Side-chain substitutions in an antibody Fv modelled against a HicB family antitoxin

The site on this target, a type II toxin-antitoxin system HicB family antitoxin from Vampirovibrio sp., mixes exposed nonpolar side chains with acidic and basic ones across helices, strands and loops. A binder has to cover the nonpolar surface without leaving neighbouring polar groups buried and unpaired. Nothing here has been tested in an assay, and all structures and effects on binding are model predictions.

Target sequence: MSNSNEKNLEYYLALPWSFSIEKKNDAGEYYFARVNELKCFTHGQTADEAMKNIMEALQLHIEASIEDGTPIQEPPKPEEFKGQIAYRTKPEKHYQIAKEANRRNISINKLIDQAVDSVISA

Starting Fv: VH: QVQLQQSGAEVMKPGASVKISCKGTGYKKVFLSIEWVKQRPGHGLERIGEIHPNLGTINYNEKFRGKATFTADKSSKTAYMQLSSLTSEDSAVYYCARIGYGPYTLDYWGQGTSVTVSS VL: DVLMTQTPLSLPVSLGDQASISCRSSQSLLDSNGDTYLEWYLQKPGQSPKLLIYKVSNRFSGVPDRFSGSGSGTDFTLKISRVEAEDLGVYYCFQSLDLPFTFGGGTKLEIK

Computed backbone of the complex, before any changes:
């Protein structure tokens, strides 16, 4: 008999959490892993180990928080973003961007999107 | 309610080793990470490192690598720190503290264990 | 390592005075999630440290409202609006953004 209307472990585990893994050398080589939206972190000797450990740590964090009644900050959802970004740059670069967009017969927005795609799609 | 009980004070000779215990009670499910902290008179608090008993991972402050060794017994919910090759620089109070899962870090602290190294 | 610098090292006060303690970090403590991981601990004479403030300005359970934290980025302040005898001891700031987590050097709050 589950109560599907309550925020339970299953609800929180399904949220779009983001994770960071960073190689550290301050105490010999190891990997530091964290859940970006929470104060939830762990370590591993390899990146794979650190990733497994952080998934387990997240579950434990959520279980303990629900049990204690501690609020859990939820990750931002994609629909909260409108797609509007203000970009300010030097006049010289603005000229070069406009010149290149014209050369390719595309808008400045499309040129910037293409450049960004190569970074975020990598 | 979570409590951390540390072992009693130790008086040691130079060159010896000492093992300090930190027993947790009141845990409902998981024995969380234990942070070890050193405090010499007049020197404030200094992090030694941490152990995550369930995952078996250990992180040492590089200053204490080779000086401190962490172990844990998950079934008894007890963490241990051994200090080796003791010198007068090791005379301090040593605390264990729990790394919590909430928005704060060191939520419960042991009472401290005094180690005195006398020549 | 993130260096945590506290001033003053000693702060003599009279009971009932306001006290103000400063902490500076060598790097921003602002996380990408919008939170700032700066904590304050009080160690009373002969006792273990105890958590007072987390995430810059949030009082831990049971901490009186005469304690307030503020600041952002690299500069943080703990204020005590009316110092009481039970507030005496050593205050430590602490960063928990990046390993190794580090303490400030401490500020001793003592009677003039």
């Amino acid at each position: 008999m589950s109560n599907s209307n309550e925020k339970n472990l299953e609800y929180y585990l399904a949220l779009p959490w983001s994770f960071s893994i960073e190689k550290k050398n301050d105490a010999g080589e190891y990997y530091f892993a964290r859940v970006n939206e929470l104060k939830c972190f762990t370590h591993g000797q390899t990146a794979d180990e650190a990733m497994k450990n952080i998934m387990e740590a997240l579950q434990l964090h959520i279980e303990a928080s629900i049990e204690d009644g501690t609020p859990i900050q939820e990750p931002p959802k994609p629909e909260e973003f409108k797609g509007q970004i203000a970009y300010r740059t030097k006049p010289e670069k603005h000229y070069q961007i406009a010149k290149e967009a014209n050369r390719r017969n595309i808008s400045i927005n499309k040129l910037i999107d293409q450049a960004v795609d190569s970074v975020i799609s990598a | 309610q979570v409590q951390l009980q540390q072992s009693g004070a130790e008086v040691m000779k130079p060159g010896a080793s000492v093992k300090i215990s930190c027993k947790g009670t009141g845990y409902k499910k998981v024995f969380l990470s234990i942070e070890w902290v050193k405090q010499r008179p007049g020197h404030g608090l200094e992090r030694i490192g941490e152990i995550h008993p369930n995952l078996g991972t250990i992180n040492y402050n590089e200053k204490f690598r080779g000086k401190a060794t962490f172990t844990a017994d998950k079934s008894s919910k007890t963490a241990y720190m051994q200090l080796s090759s003791l010198t007068s620089e090791d005379s301090a109070v040593y605390y264990c503290a729990r790394i919590g899962y909430g928005p704060y870090t060191l939520d419960y602290w042991g009472q401290g264990t005094s180690v005195t190294v006398s020549s | 390592d993130v260096l945590m610098t506290q001033t003053p090292l000693s702060l003599p006060v009279s009971l009932g005075d306001q006290a103000s303690i400063s902490c500076r970090s060598s790097q921003s403590l602002l996380d990408s999630n919008g939170d700032t991981y700066l904590e304050w601990y009080l160690q009373k004479p002969g006792q273990s440290p105890k958590l007072l403030i987390y995430k810059v300005s949030n009082r831990f359970s049971g901490v009186p409202d005469r304690f307030s934290g503020s600041g952002s980025g690299t500069d943080f302040t703990l204020k005590i609006s009316r110092v009481e005898a039970e507030d005496l001891g050593v205050y430590y700031c602490f960063q928990s953004l990046d390993l190794p987590f580090t303490f400030g050097g401490g500020t001793k709050l003592e009677i003039k």

Numbering is sequential along each chain and follows no antibody scheme. Binder residues are marked heavy or light. Each variant is built on the working design, the best so far, and compared with it.

The first variant changes D to N at light position 35, a CDR-L1 residue that only grazes target Q73. It likely ranks alongside the working design as a binder and is not kept. Light N35 hydrogen-bonds to the backbone of target N36, but light N33 loses its own bond there and light D31 loses its salt bridge to target R34, so gains and losses may cancel.

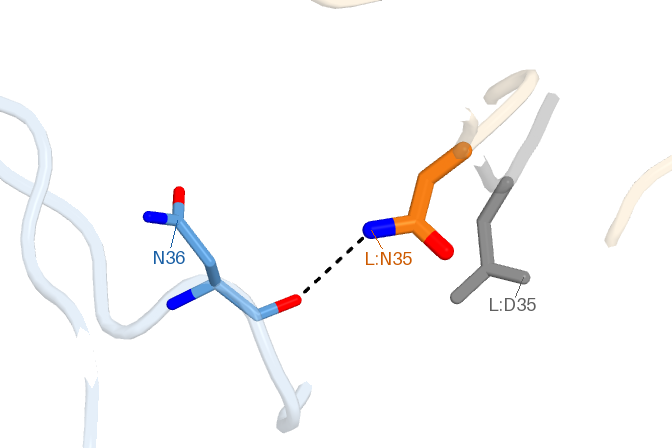
D to N at light 35 near target N36, with the old binder laid onto the new pose; the old side chain is gray, the new one orange and the target blue. Throughout, dashed lines are the polar contacts of just the one model drawn; a bond that most other predictions lack is treated as absent in the text.

The next pairs L to A at heavy position 55, which rests against target N53 from CDR-H2, with D to L at light position 35. Scoring suggests poorer binding. No reliable pose emerges, so the cause is unclear, though alanine offers less surface to the target helix.

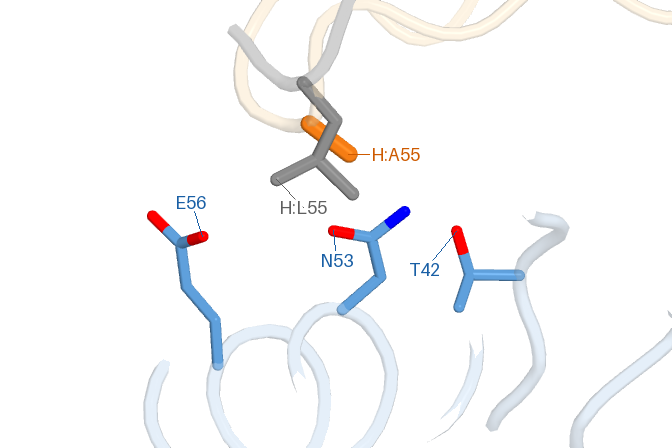
L to A at heavy 55, laid onto the earlier pose, with target T42, N53 and E56.

D to K at light position 35 is then combined with L to R at light position 99, a CDR-L3 residue lying against target F32. There is reason to expect weaker binding. The pose is again uncertain, and the contacts cannot say which added positive charge is responsible.

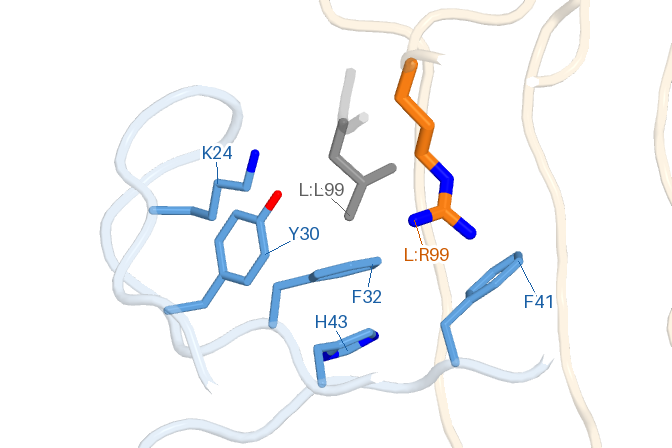
L to R at light 99, with target K24, Y30, F32, F41 and H43.

Y to H at heavy position 101 alters a CDR-H3 residue that touches target H61, A64 and D68 and bonds to H61 through its backbone. In silico, affinity improves, and this variant becomes the working design. Histidine keeps the backbone bond and hydrogen-bonds to both target D68 and T70. The smaller polar ring probably fits the end of this helix better than tyrosine.

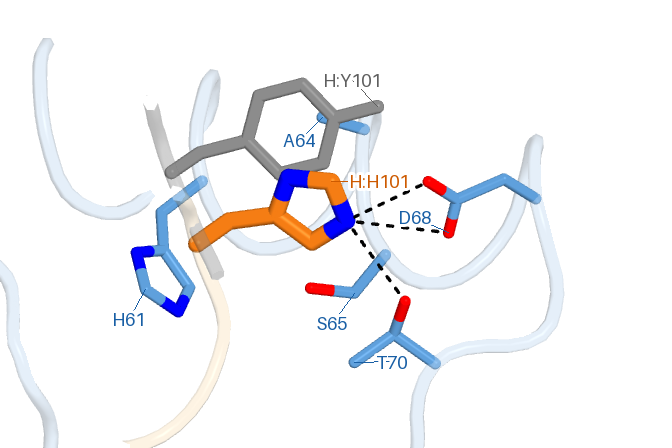
Y to H at heavy 101, with target H61, A64, S65, D68 and T70.

The following variant changes H to S at heavy position 101, just described, and L to Q at light position 99, which now touches target Y30 and F32. It likely ranks far above the working design, and both substitutions are carried forward. Serine retains the bonds to target D68 and T70, while glutamine stays against target F32 and bonds through its backbone to target K24. Heavy G102 now bonds to target H61, heavy T57 to target T42, and heavy R98 forms a salt bridge with target D68. A small side chain may let CDR-H3 settle closer, but the credit cannot be divided between the substitutions.

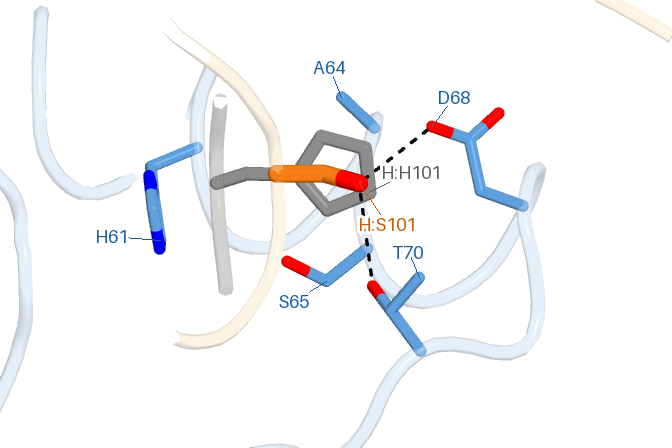
H to S at heavy 101, with target H61, A64, S65, D68 and T70.

T to L at heavy position 57, the partner of target T42, accompanies S to Y at heavy position 101, the partner of target D68 and T70. Scoring suggests much poorer binding. Leucine touches target H43 and N53 but has no hydroxyl for T42, and tyrosine bonds to D68 without bonding to T70. CDR-H1 also loses contacts with the helix, so added bulk may be shifting the heavy chain.

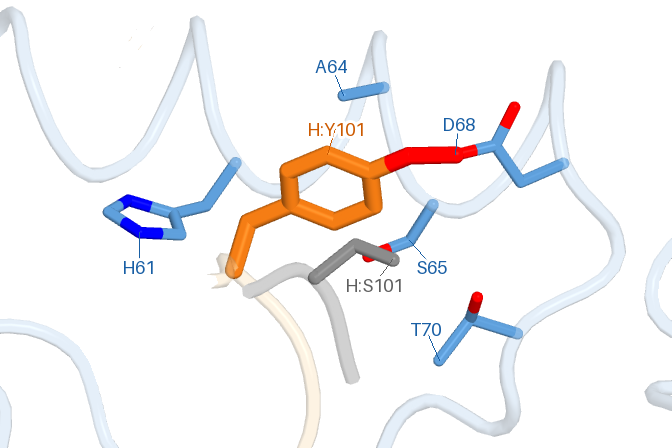
S to Y at heavy 101, with target H61, A64, S65, D68 and T70.

In CDR-L3, S to N at light position 96 is paired with F to G at light position 101. The serine bonds to target K39 through both backbone and side chain, and the phenylalanine lies against target F41. Binding is expected to be much weaker. Asparagine keeps only the backbone bond, glycine makes no lasting contact, and heavy I99 also leaves F41. Loss of this nonpolar cluster is a plausible contributor.

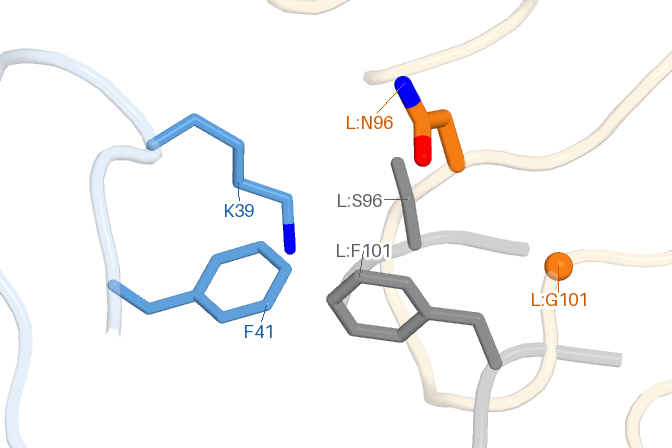
S to N at light 96 and F to G at light 101, with target K39 and F41.

In CDR-H3, G to H at heavy position 102 is paired with T to D at heavy position 105. The glycine backbone bonds to target H61, S65 and T70, and the threonine touches target K39. In silico, affinity declines sharply. Aspartate gains a salt bridge to K39 and histidine reaches target L38 and K39, but the backbone bonds to S65 and T70 disappear. That close approach may require glycine.

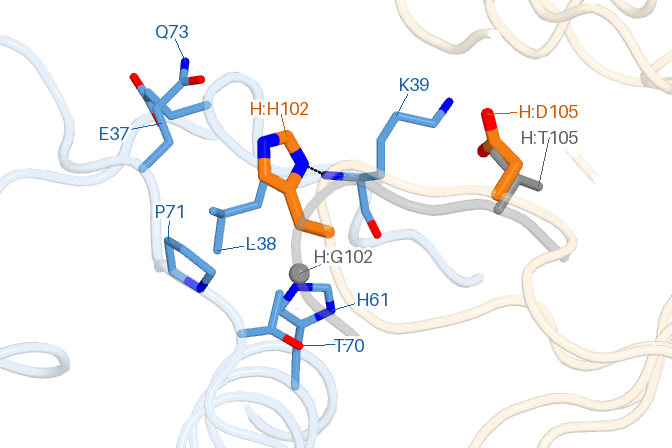
G to H at heavy 102 and T to D at heavy 105, with target L38, K39, H61 and T70.

E to Y at heavy position 50, which only brushes target F41 and H43, comes with D to G at light position 31, here salt-bridged to target R34. The variant likely ranks below the working design. Tyrosine meets both target rings and hydrogen-bonds to H43, while glycine gives up the salt bridge. The new contacts apparently do not repay the combined cost.

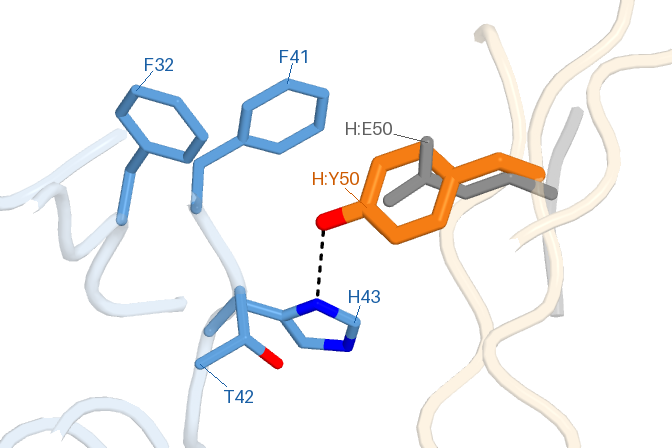
E to Y at heavy 50, with target F32, F41, T42 and H43.

Next, L to V at heavy position 32, which touches target A64, joins G to F at heavy position 102, whose backbone bonds to the helix end. Scoring suggests far poorer binding. The complex cannot be placed with confidence, although the result is consistent with little room at heavy 102.

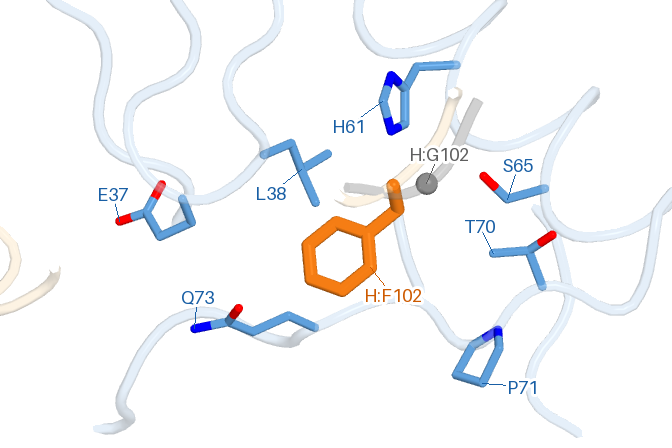
G to F at heavy 102, with target L38, H61, S65 and T70.

S to W at heavy position 101 stands alone, replacing the serine that touches target A64 and S65 and bonds to D68 and T70. There is reason to expect much weaker binding. Tryptophan contacts target H61, S65 and T70 but makes neither of those bonds, and neighbouring heavy G102 loses its backbone bonds. The large ring probably props the loop away from the helix.

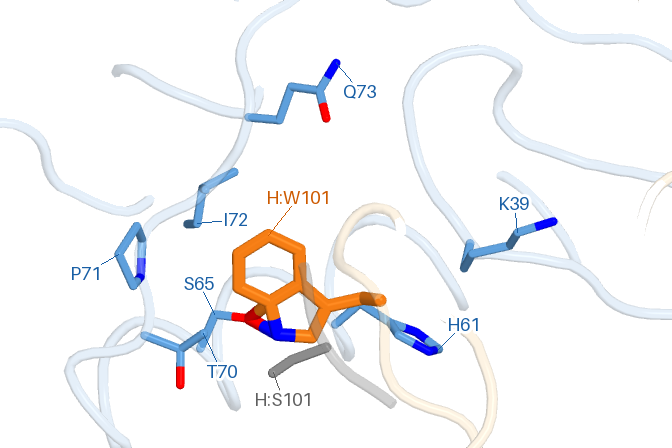
S to W at heavy 101, with the old binder laid onto the new pose, near target H61, S65 and T70.

Another variant changes N to V at heavy position 54, which touches target L60, and L to Y at heavy position 55, now against target E56, A57 and L60. Computed affinity falls steeply. No dependable pose is found, so a poor fit of CDR-H2 against the helix is only a conjecture.

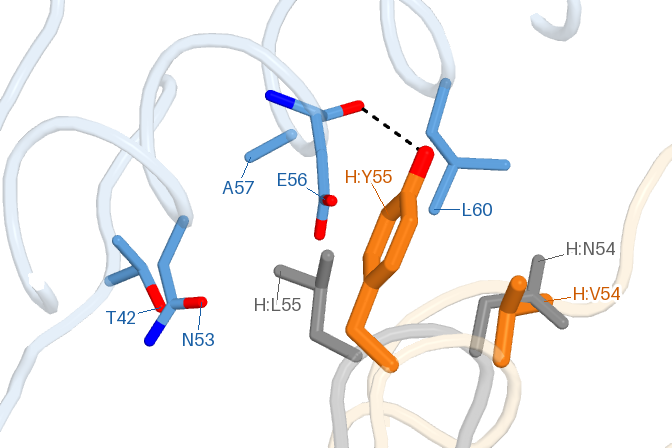
N to V at heavy 54 and L to Y at heavy 55, with target N53, E56, A57 and L60.

N to S at heavy position 54, beside target L60, is tried with S to L at heavy position 101, which bonds to target D68 and T70. The variant likely ranks below the working design. Heavy S54 still touches L60. Leucine makes broad contact, but its side chain cannot hydrogen-bond, and heavy R98 loses its salt bridge while heavy G102 loses bonds to target H61 and S65. Nonpolar contact seems a poor exchange for this network.

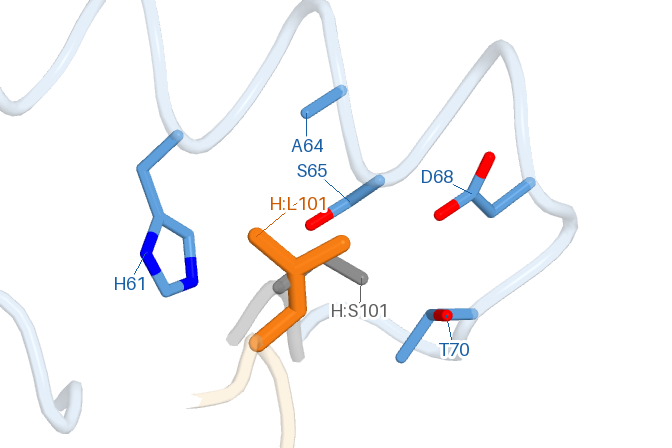
S to L at heavy 101, with target H61, A64, S65, D68 and T70.

S to F at heavy position 101, again the partner of target D68 and T70, is combined with F to M at light position 101, which covers target F41. Scoring suggests much poorer binding. Heavy F101 touches target H61 and A64 without either side-chain bond, methionine hardly reaches F41, and heavy I99 loses F41 too. Both regions are disturbed, and either could account for the decline.

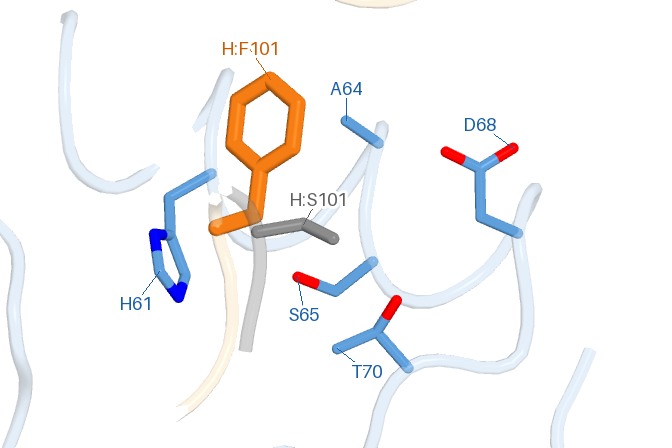
S to F at heavy 101, with target H61, A64, S65, D68 and T70.

D to R at light position 35, at the fringe near target Q73, is paired with S to D at light position 96, hydrogen-bonded to target K39. There is reason to expect stronger binding, and both substitutions enter the working design. Arginine bonds to the backbone of target N36 and lies against target E37. Aspartate forms a salt bridge with K39, as does light E39, while light D31 loses its bridge to target R34. Better charge matching is a likely explanation, but neither substitution is isolated, and the earlier variant with lysine at light 35 shows that a positive charge there is no guarantee.

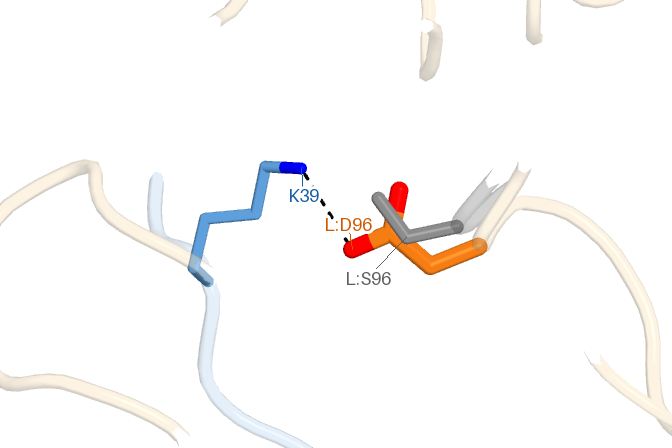
S to D at light 96, with target K39.

P to G at heavy position 103, which rests against target P71, accompanies F to H at light position 101, now touching target F32 and F41. In silico, affinity declines greatly. With no trustworthy pose, a more flexible CDR-H3 and a polar ring in a nonpolar cluster both remain possible causes.

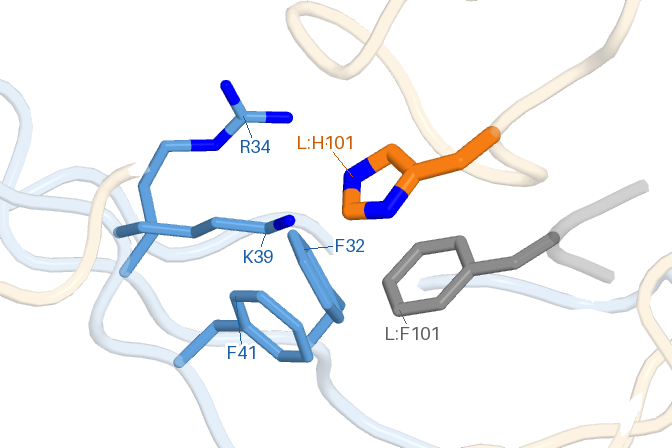
F to H at light 101, with target F32, R34, K39 and F41.

V to I at heavy position 30 enlarges a CDR-H1 residue touching target L60 and A64. The variant likely ranks level with the working design and is not kept. Isoleucine also reaches target E63, while heavy N59 loses a hydrogen bond to target Y30. The extra carbon appears to be tolerated without net benefit.

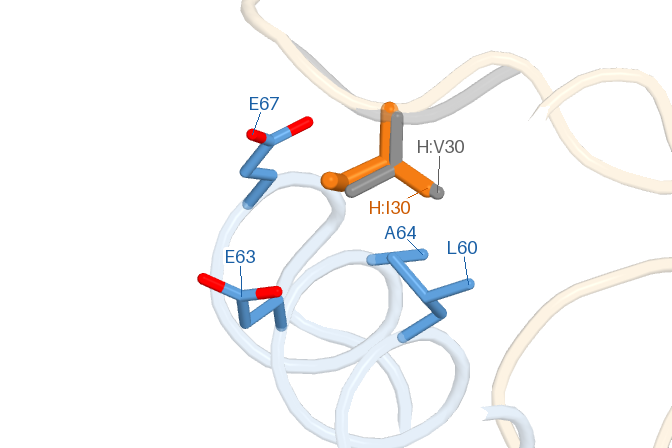
V to I at heavy 30, with target L60, E63, A64 and E67.

The best design overall carries Y to S at heavy position 101, and D to R, S to D and L to Q at light positions 35, 96 and 99. It is predicted to bind far better than the starting Fv, and its interface is modelled with confidence.

Final Fv: VH: QVQLQQSGAEVMKPGASVKISCKGTGYKKVFLSIEWVKQRPGHGLERIGEIHPNLGTINYNEKFRGKATFTADKSSKTAYMQLSSLTSEDSAVYYCARIGSGPYTLDYWGQGTSVTVSS VL: DVLMTQTPLSLPVSLGDQASISCRSSQSLLDSNGRTYLEWYLQKPGQSPKLLIYKVSNRFSGVPDRFSGSGSGTDFTLKISRVEAEDLGVYYCFQDLDQPFTFGGGTKLEIK

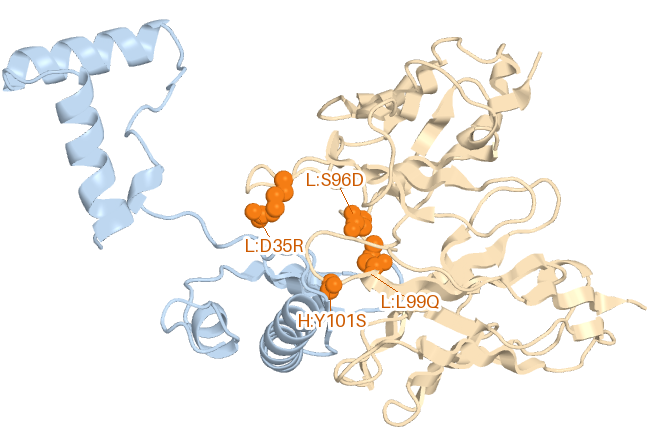
The final complex, with the target pale blue, the binder pale orange and the side chains that differ from the start as orange spheres.

The predictions favor a small polar side chain at heavy 101 that bonds to both target D68 and T70, supported by heavy R98 against D68 and by glycine at heavy 102, whose backbone meets target H61, S65 and T70. They favor keeping light F101 and heavy I99 against target F41, and aliphatic side chains at heavy 30, 32 and 55 along the helix bearing target L60 and A64. In the light chain, the favored design has an acid at 96 facing target K39, arginine at 35 beside target E37 and glutamine at 99 against target F32, although each arrived with a second substitution.

Large or nonpolar side chains at heavy 101 are best avoided, with tryptophan the clearest case. Every variant that replaces heavy G102, heavy L55 or light F101 is also predicted to bind worse, though always with a second substitution present. On this site, the models give no reliable reward for added contact surface that comes at the expense of the hydrogen bonds around CDR-H3.